# Editing a minibinder against pmp20

The target is peroxisomal membrane associated protein 20 (pmp20) from Schizosaccharomyces pombe.

Target sequence: MVAVGSTLPKVTLWENKPEEVVEFPSQGKFIIVGVPGAFTPPCSSQVPGYIANEKQFAAKGISGIYVVAVNDVFVTKAWKKSFDGGEQSGVHFVADWNGEFTKAFDAGFDASGLLGPLRSKRYAAVVENGKVVKVFIENEVTDVDISSADKVLSSL

Starting binder: MRIEIEVEITDPKTGEVNNYFMSQDSPERLEERLKELMQTYKKDGVDKITVIVRADDPEKARELAELIVRIFKELGFTNIRVEIRGNEIVVLAELGSDPEELIRKAEELVRKAE

Predicted structure:
């Protein structure tokens, strides 16, 4: 279970291309959205809400939204482009290709029956000044409920 | 048709308030989740935990209140206060706290939730 009050793991993540590393802000407030896999129907139903509400999140002091999937950067980049407004969106589509961030964040589950040996549970985490201050964890990895953009936004 | 849970945890060193938000559809899964969470934070020195639960109806809310109280007792919390308003439950537990102070805090939290 992702721990409230903890700091983020210092693990490399990628975006856009294999040599491009993601750095999370050390100050301010941002959101991590962990998802089981790019292009899957539940994950693809969840993400549009975050894209559509970027301004509303910014009005609440959220400086960035980072969707993290245990996929390679070519997959996450293509996934971002598949959404209406995805290419123009400031939402980061982040590759945790080796699952090390997900594992260190204690957010992994064995998806061997469908997606692969390690995938991310579905969660949202609000990070403030480098510490996790709110966590929204789904009952099942296929649920999009408590971790939806609407629910996270209403808590801010 | 869900059980919605908010767990409010106060860091004893800084006074910072942090929140977990969960939904569950099974009392057994709820019990597992809450025990895991509360054990982790009790081990970290947390002495104050507030659980706010919303259920489908008042009878379910009472059942959940009994479950949450049992979990707190199993974990060694001795000052447990419960307020139930229809389908919403507030359970406050503090180690070594004045019972009268816990009642006042629980009543305040329920007012804020309205």
């Amino acid at each position: 279970m992702v721990a409230v009050g903890s700091t983020l793991p210092k693990v490399t993540l990628w975006e856009n291309k294999p040599e491009e590393v993601v750095e999370f802000p050390s100050q301010g407030k941002f959101i991590i959205v962990g998802v089981p896999g790019a292009f899957t129907p539940p994950c693809s139903s969840q993400v549009p809400g975050y894209i559509a509400n970027e301004k509303q999140f910014a009005a609440k002091g959220i400086s960035g939204i980072y969707v993290v999937a245990v996929n390679d950067v070519f997959v996450t980049k293509a996934w971002k482009k598949s959404f209406d407004g995805g290419e123009q969106s400031g939402v980061h589509f982040v590759a945790d290709w080796n699952g090390e961030f997900t594992k260190a964040f204690d957010a992994g589950f064995d998806a061997s029956g469908l997606l692969g040996p390690l995938r991310s549970k579905r969660y949202a985490a609000v990070v403030e000044n480098g510490k996790v201050v709110k966590v929204f964890i789904e009952n099942e990895v296929t649920d999009v409920d408590i971790s939806s953009a609407d629910k996270v936004l209403s808590s801010l | 048709m869900r059980i919605e849970i908010e767990v409010e945890i106060t860091d004893p060193k800084t006074g910072e308030v942090n929140n977990y938000f969960m939904s569950q559809d099974s009392p057994e899964r709820l019990e597992e989740r809450l025990k895991e969470l509360m054990q982790t934070y009790k081990k970290d020195g947390v002495d104050k935990i507030t659980v706010i639960v919303r259920a489908d109806d008042p009878e379910k809310a009472r059942e959940l209140a009994e479950l949450i109280v049992r979990i707190f007792k199993e974990l060694g919390f001795t000052n447990i206060r419960v307020e139930i308003r229809g389908n919403e439950i507030v359970v406050l537990a503090e180690l070594g706290s004045d019972p009268e102070e816990l009642i006042r805090k629980a009543e305040e939290l329920v007012r804020k939730a309205e």

Every structure and binding effect here is predicted by computer rather than measured.

## Glutamine in place of Asn19, tryptophan in place of Tyr20

What comes of enlarging two neighbours on the binder's second strand? Predicted affinity is about level with the parent, meaning the best design so far, which therefore stays. Gln19 keeps the backbone hydrogen bonds to target Val133 and Val135 and adds a bond to Lys134. Trp20 loses tyrosine's bonds to the backbone of target Val2, Ala3 and Val4, so gain and loss may cancel.

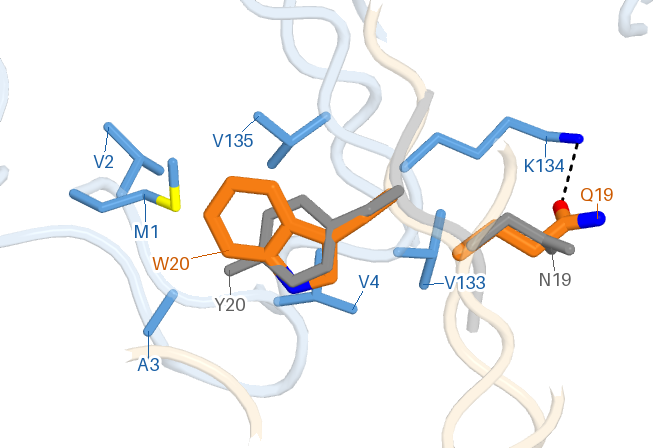
Gln19 and Trp20 near target Met1 to Val4 and Val133 to Val135, with old side chains gray, new ones orange and target residues blue. These views use one predicted model apiece and draw its polar contacts as dashes; the discussion ignores those that don't recur across predictions.

## Valine in place of Phe21, arginine in place of Met22

How does the strand take a smaller side chain beside a new charge? The variant is far inferior by the score. In the parent, Phe21 lies against target Lys134, Phe136 and Ile146, while Met22 grazes Ile137 and Ile146. The edited binder cannot be placed reliably. Arginine may suit that nonpolar patch poorly, but neither edit is isolated.

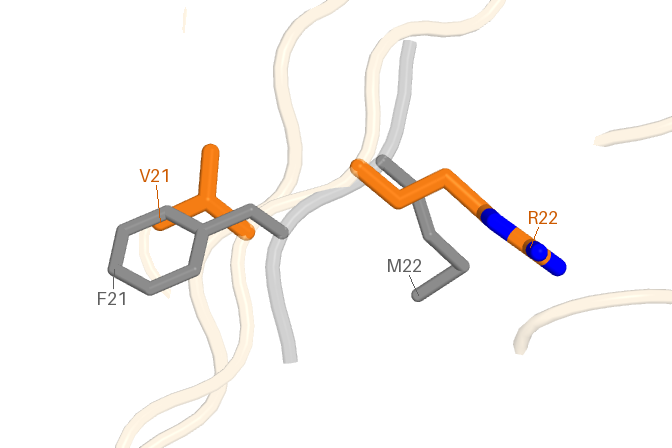
Val21 and Arg22, with the parent overlaid on the new pose and no target residue close enough to draw.

## Phenylalanine in place of Met22, leucine in place of Arg33

What if both replacements are hydrophobic? Predicted affinity is far higher, and this becomes the parent. Phe22 rests against target Met1 and Ile137, where methionine made only glancing contacts. Leu33, on the first helix, gives up a hydrogen bond to the backbone of target Glu138 and just brushes Met1. Fuller nonpolar packing is a plausible reason, though the edits share the credit.

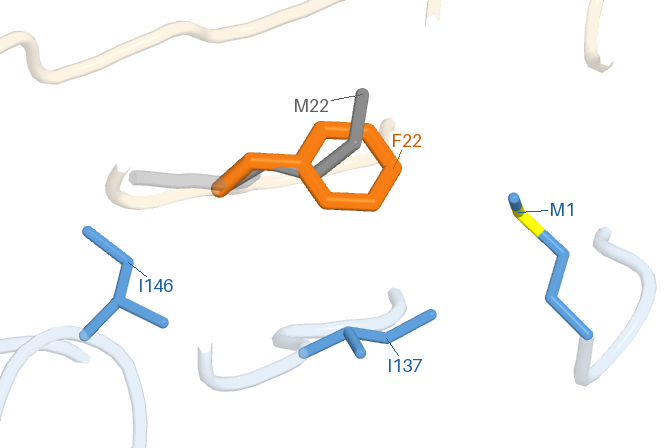
Phenylalanine in place of Met22, with target Met1, Ile137 and Ile146.

## Tryptophan in place of both Asn18 and Tyr20

Do two large rings help or hinder? This step is inferior by the score. Trp18 extends asparagine's contacts with target Val4 and Val133 to Gly5 and Lys131. Trp20, however, loses touch with target Met1 and Ile137 and drops the hydrogen bond to Val4, which may outweigh the added surface.

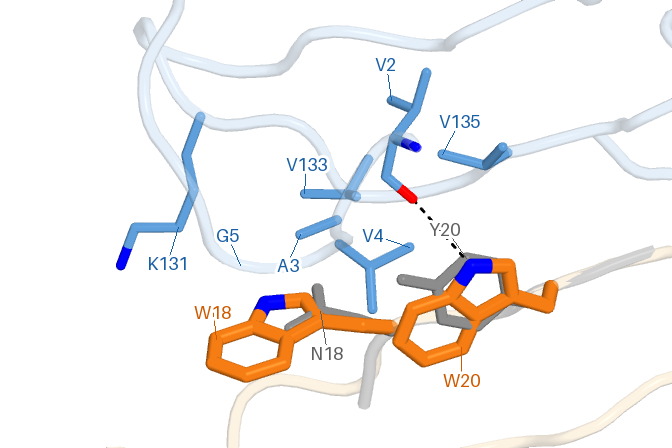
Trp18 and Trp20 among target Val2 to Gly5, Lys131, Val133 and Val135.

## Asparagine in place of Arg2

How much does this loop's charge matter? Predicted affinity is essentially unchanged, and the parent stays. Arg2 forms a salt bridge with target Asp145 but also sits near the positive Lys151. Asn2 makes no lasting contact, so it may shed an attraction and a repulsion together.

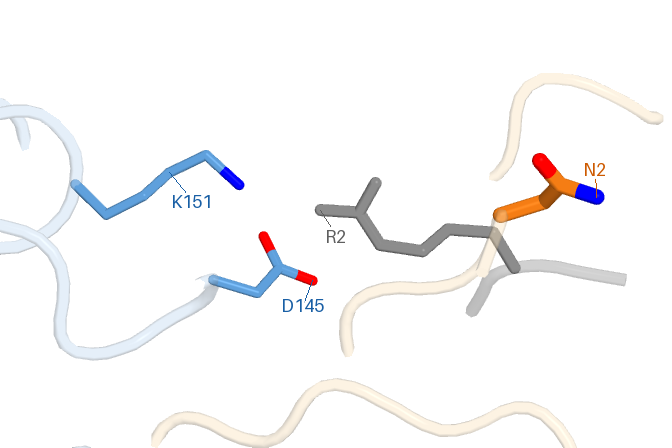
Asparagine in place of Arg2, with target Asp145 and Lys151.

## Glutamate in place of Arg2, threonine in place of Phe21, tyrosine in place of Arg29

What happens when loop, strand and helix change at once? Predicted affinity is far lower, and no dependable complex emerges. The parent's Arg2 and Arg29 pair with target Asp145 and Glu140, and its Phe21 covers Phe136 and Ile146. Charge reversal near an acidic loop and reduced nonpolar surface could both contribute.

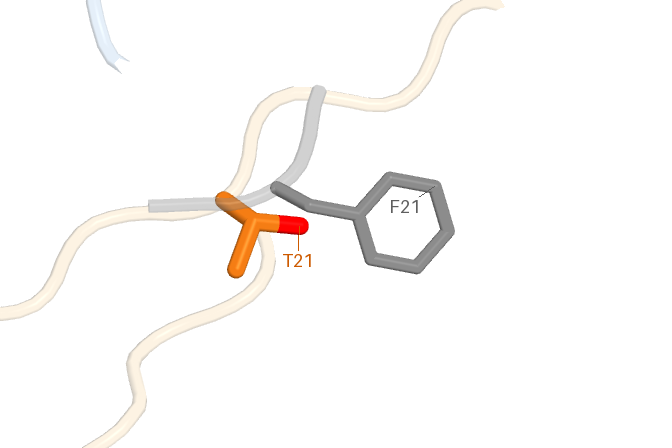
Threonine in place of Phe21, with the parent overlaid on the new pose and no target residue within drawing range.

## Glutamate in place of Asn19, tryptophan in place of Phe21, methionine in place of Gln24

Where do three edits along the second strand lead? The result is superior by the score and becomes the parent. Glu19 retains the backbone pairing and adds a salt bridge to target Lys134. Trp21 leaves that lysine but still meets target Phe136, Ile146 and Ser155. Met24 makes no stable contact, where glutamine skimmed target Asn139. The new charge pair may help, though it is not tested alone.

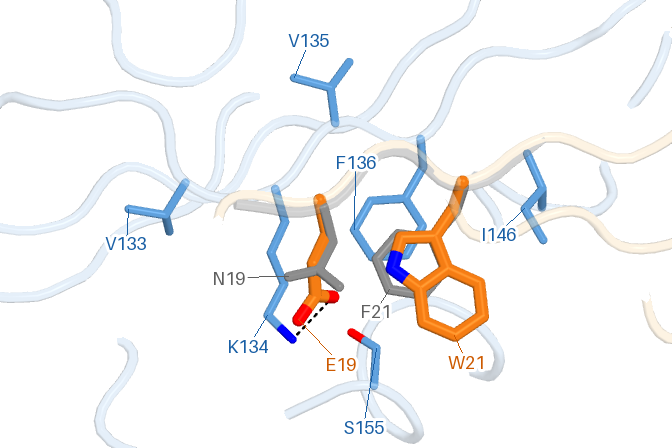
Glu19 and Trp21 beside target Val133 to Phe136, Ile146 and Ser155.

## Phenylalanine in place of Glu4, methionine in place of Trp21

What if the first strand gains a ring while the second loses one? Predicted affinity is probably lower, so the parent stays. Phe4 still touches target Ile146 and avoids glutamate's repulsion with Asp145, but forfeits the salt bridge to Lys151. Met21 keeps the backbone bonds while losing target Ser155. Either loss could matter.

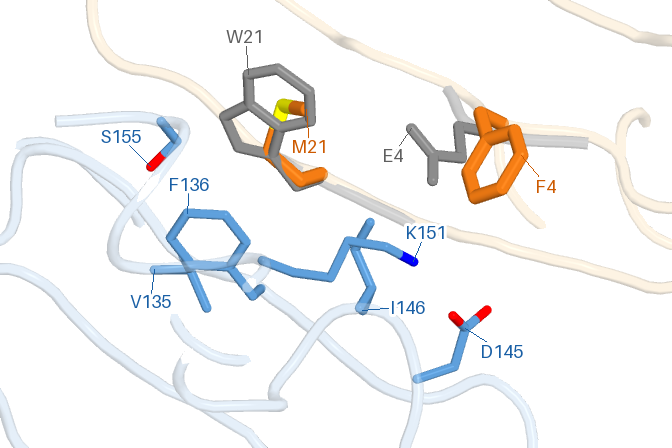
Phe4 and Met21 with target Phe136, Asp145, Ile146, Lys151 and Ser155.

## Valine in place of Glu4, tyrosine in place of Arg29

How does the binder fare without these two charges? By the score, it is far inferior. Val4 loses the salt bridge to target Lys151 and hardly reaches Ile146, while Tyr29 lacks arginine's hydrogen bond to target Asn139. Binder Phe22 also parts from target Met1, suggesting a wider loosening.

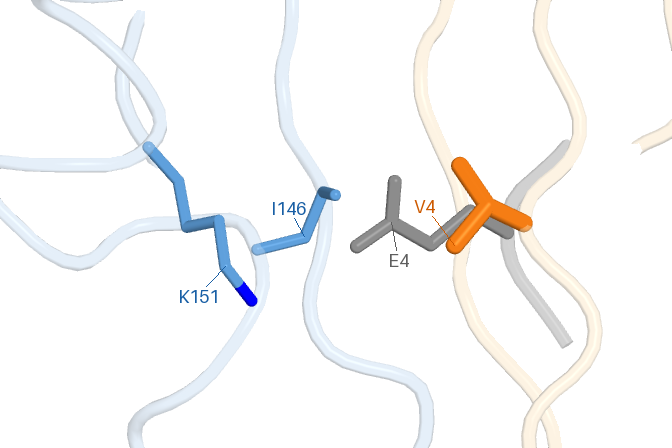
Valine in place of Glu4, with target Ile146 and Lys151.

## Methionine in place of Tyr41

Can a flexible side chain stand in for this helix tyrosine? Predicted affinity is lower. Tyr41 leans on target Val4 and hydrogen-bonds to its backbone, whereas Met41 holds no steady contact. Because the edit stands alone, the cost belongs to this position, probably reflecting the missing ring, hydroxyl or both.

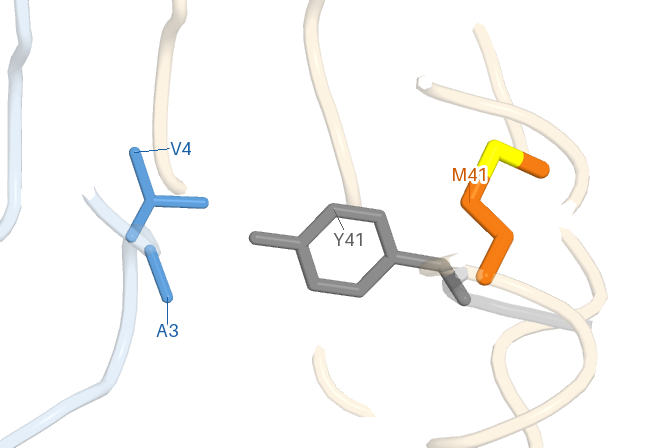
Methionine in place of Tyr41, with target Ala3 and Val4.

## Phenylalanine in place of Trp21, proline in place of Phe22, glutamine in place of Met24

What follows when two starting residues return alongside a proline? This step is far inferior by the score, and its binding position is uncertain. In the parent, Trp21 pairs with the backbone of target Val135 and Ile137, and Phe22 contacts Met1 and Ile137. Earlier parents tolerate Phe21 and Gln24, so suspicion falls on proline, which lacks a backbone NH and tends to disrupt strands.

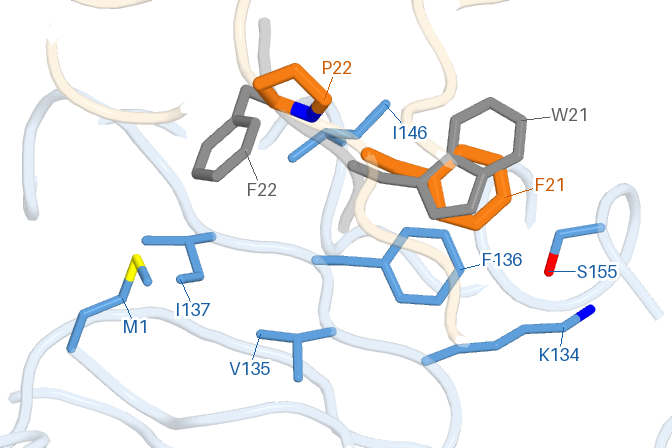
Phe21 and Pro22 with target Met1, Lys134 to Ile137, Ile146 and Ser155.

## Tyrosine in place of Glu4, asparagine in place of Ser23

What do two neutral, hydrogen-bonding side chains bring? Predicted affinity is slightly higher, and both edits carry forward. Tyr4 gives up the salt bridge to target Lys151 but replaces repulsion with a hydrogen bond at Asp145. Asn23 keeps serine's contacts with target Asp145 and Ile146, adding bonds to Glu138 and the backbone of Asn139. Together they appear to suit this acidic loop.

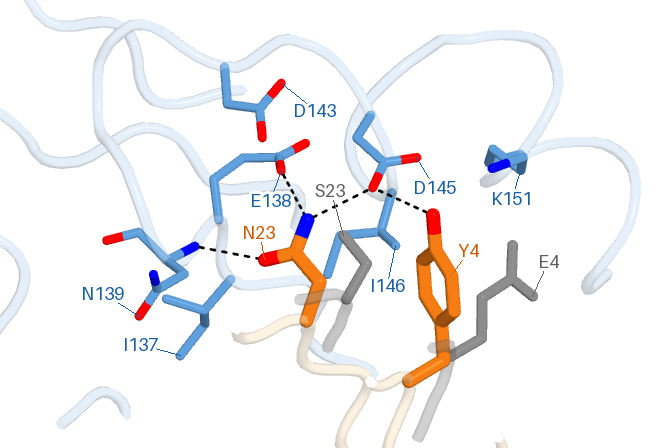
Tyr4 and Asn23 near target Glu138, Asn139, Asp145, Ile146 and Lys151.

## Valine in place of Trp21, tryptophan in place of Asn23

Does it matter where along the strand the bulk sits? The variant roughly ties by the score, and the parent stays. Val21 preserves the backbone pairing and touches target Ile146 as well as Phe136. Trp23 trades hydrogen bonds to target Asp145 and Asn139 for packing against Asn139, Glu140 and Asp143. In this setting, position 21 apparently needs no ring.

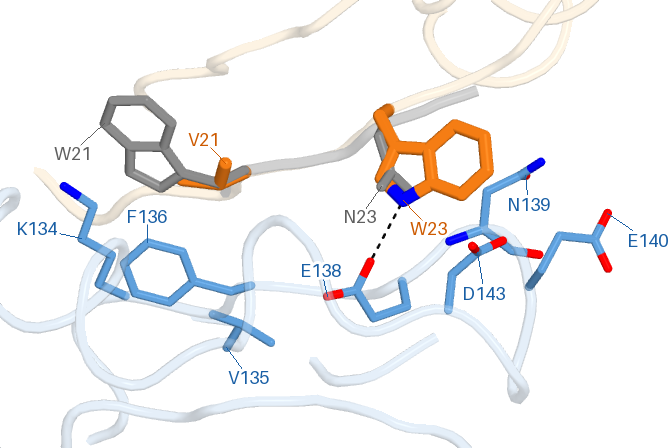
Val21 and Trp23 with target Lys134 to Phe136, Glu138 to Glu140 and Asp143.

## Tyrosine in place of Met24

What does a ring do farther along the strand? Predicted affinity comes out lower. Both side chains only graze target Asn139, so the local contacts do not explain the result. Elsewhere, binder Arg2 loses its salt bridge to target Asp143 and binder Asn23 its bond to Glu138, although other contacts appear.

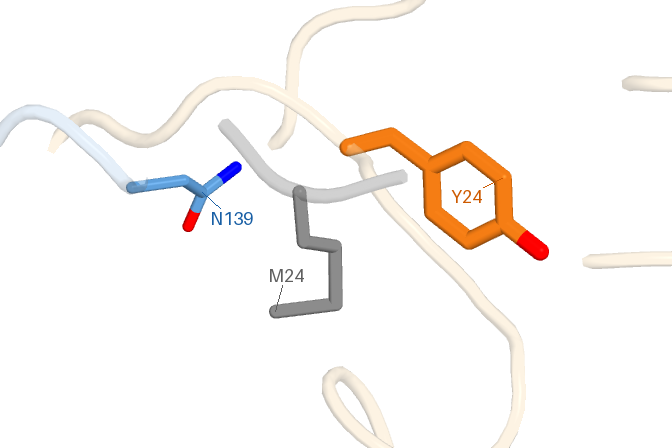
Tyrosine in place of Met24, beside target Asn139.

## What this target wants from a binder

The best design comes from the step that introduces Tyr4 and Asn23, and it also carries Glu19, Trp21, Phe22, Met24 and Leu33. Its predicted affinity is far higher than the starting binder's.

Final binder: MRIYIEVEITDPKTGEVNEYWFNMDSPERLEELLKELMQTYKKDGVDKITVIVRADDPEKARELAELIVRIFKELGFTNIRVEIRGNEIVVLAELGSDPEELIRKAEELVRKAE

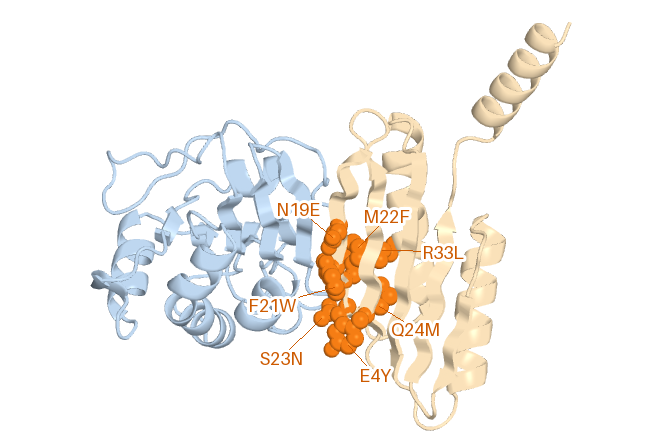
The final complex, with the target pale blue, the binder pale orange and side chains that differ from the start as orange spheres.

The predictions favor a binder strand whose positions 19 and 21 pair with the backbone of target Val133, Val135 and Ile137. Along it, they favor an acid at 19 facing target Lys134, a hydrophobic side chain at 21 against Phe136, and phenylalanine at 22 against Met1 and Ile137. These side-chain preferences are inferred from combined edits.

On one flank, binder Tyr20 and Tyr41 offer the target's N-terminal segment both packing and hydrogen bonds to its backbone. On the other, neutral hydrogen-bonding groups at binder positions 4 and 23 are modestly favored beside target Glu138 and Asp145. Binder Arg2 appears dispensable where it is tested alone.

The predictions disfavor methionine at binder position 41 and tyrosine at 24, each on its own. With less certainty about the cause, they also argue against proline or arginine at 22, tyrosine at 29, and purely nonpolar residues at 4. Extra bulk is no reliable gain, as tryptophan at 20 improves neither variant that contains it.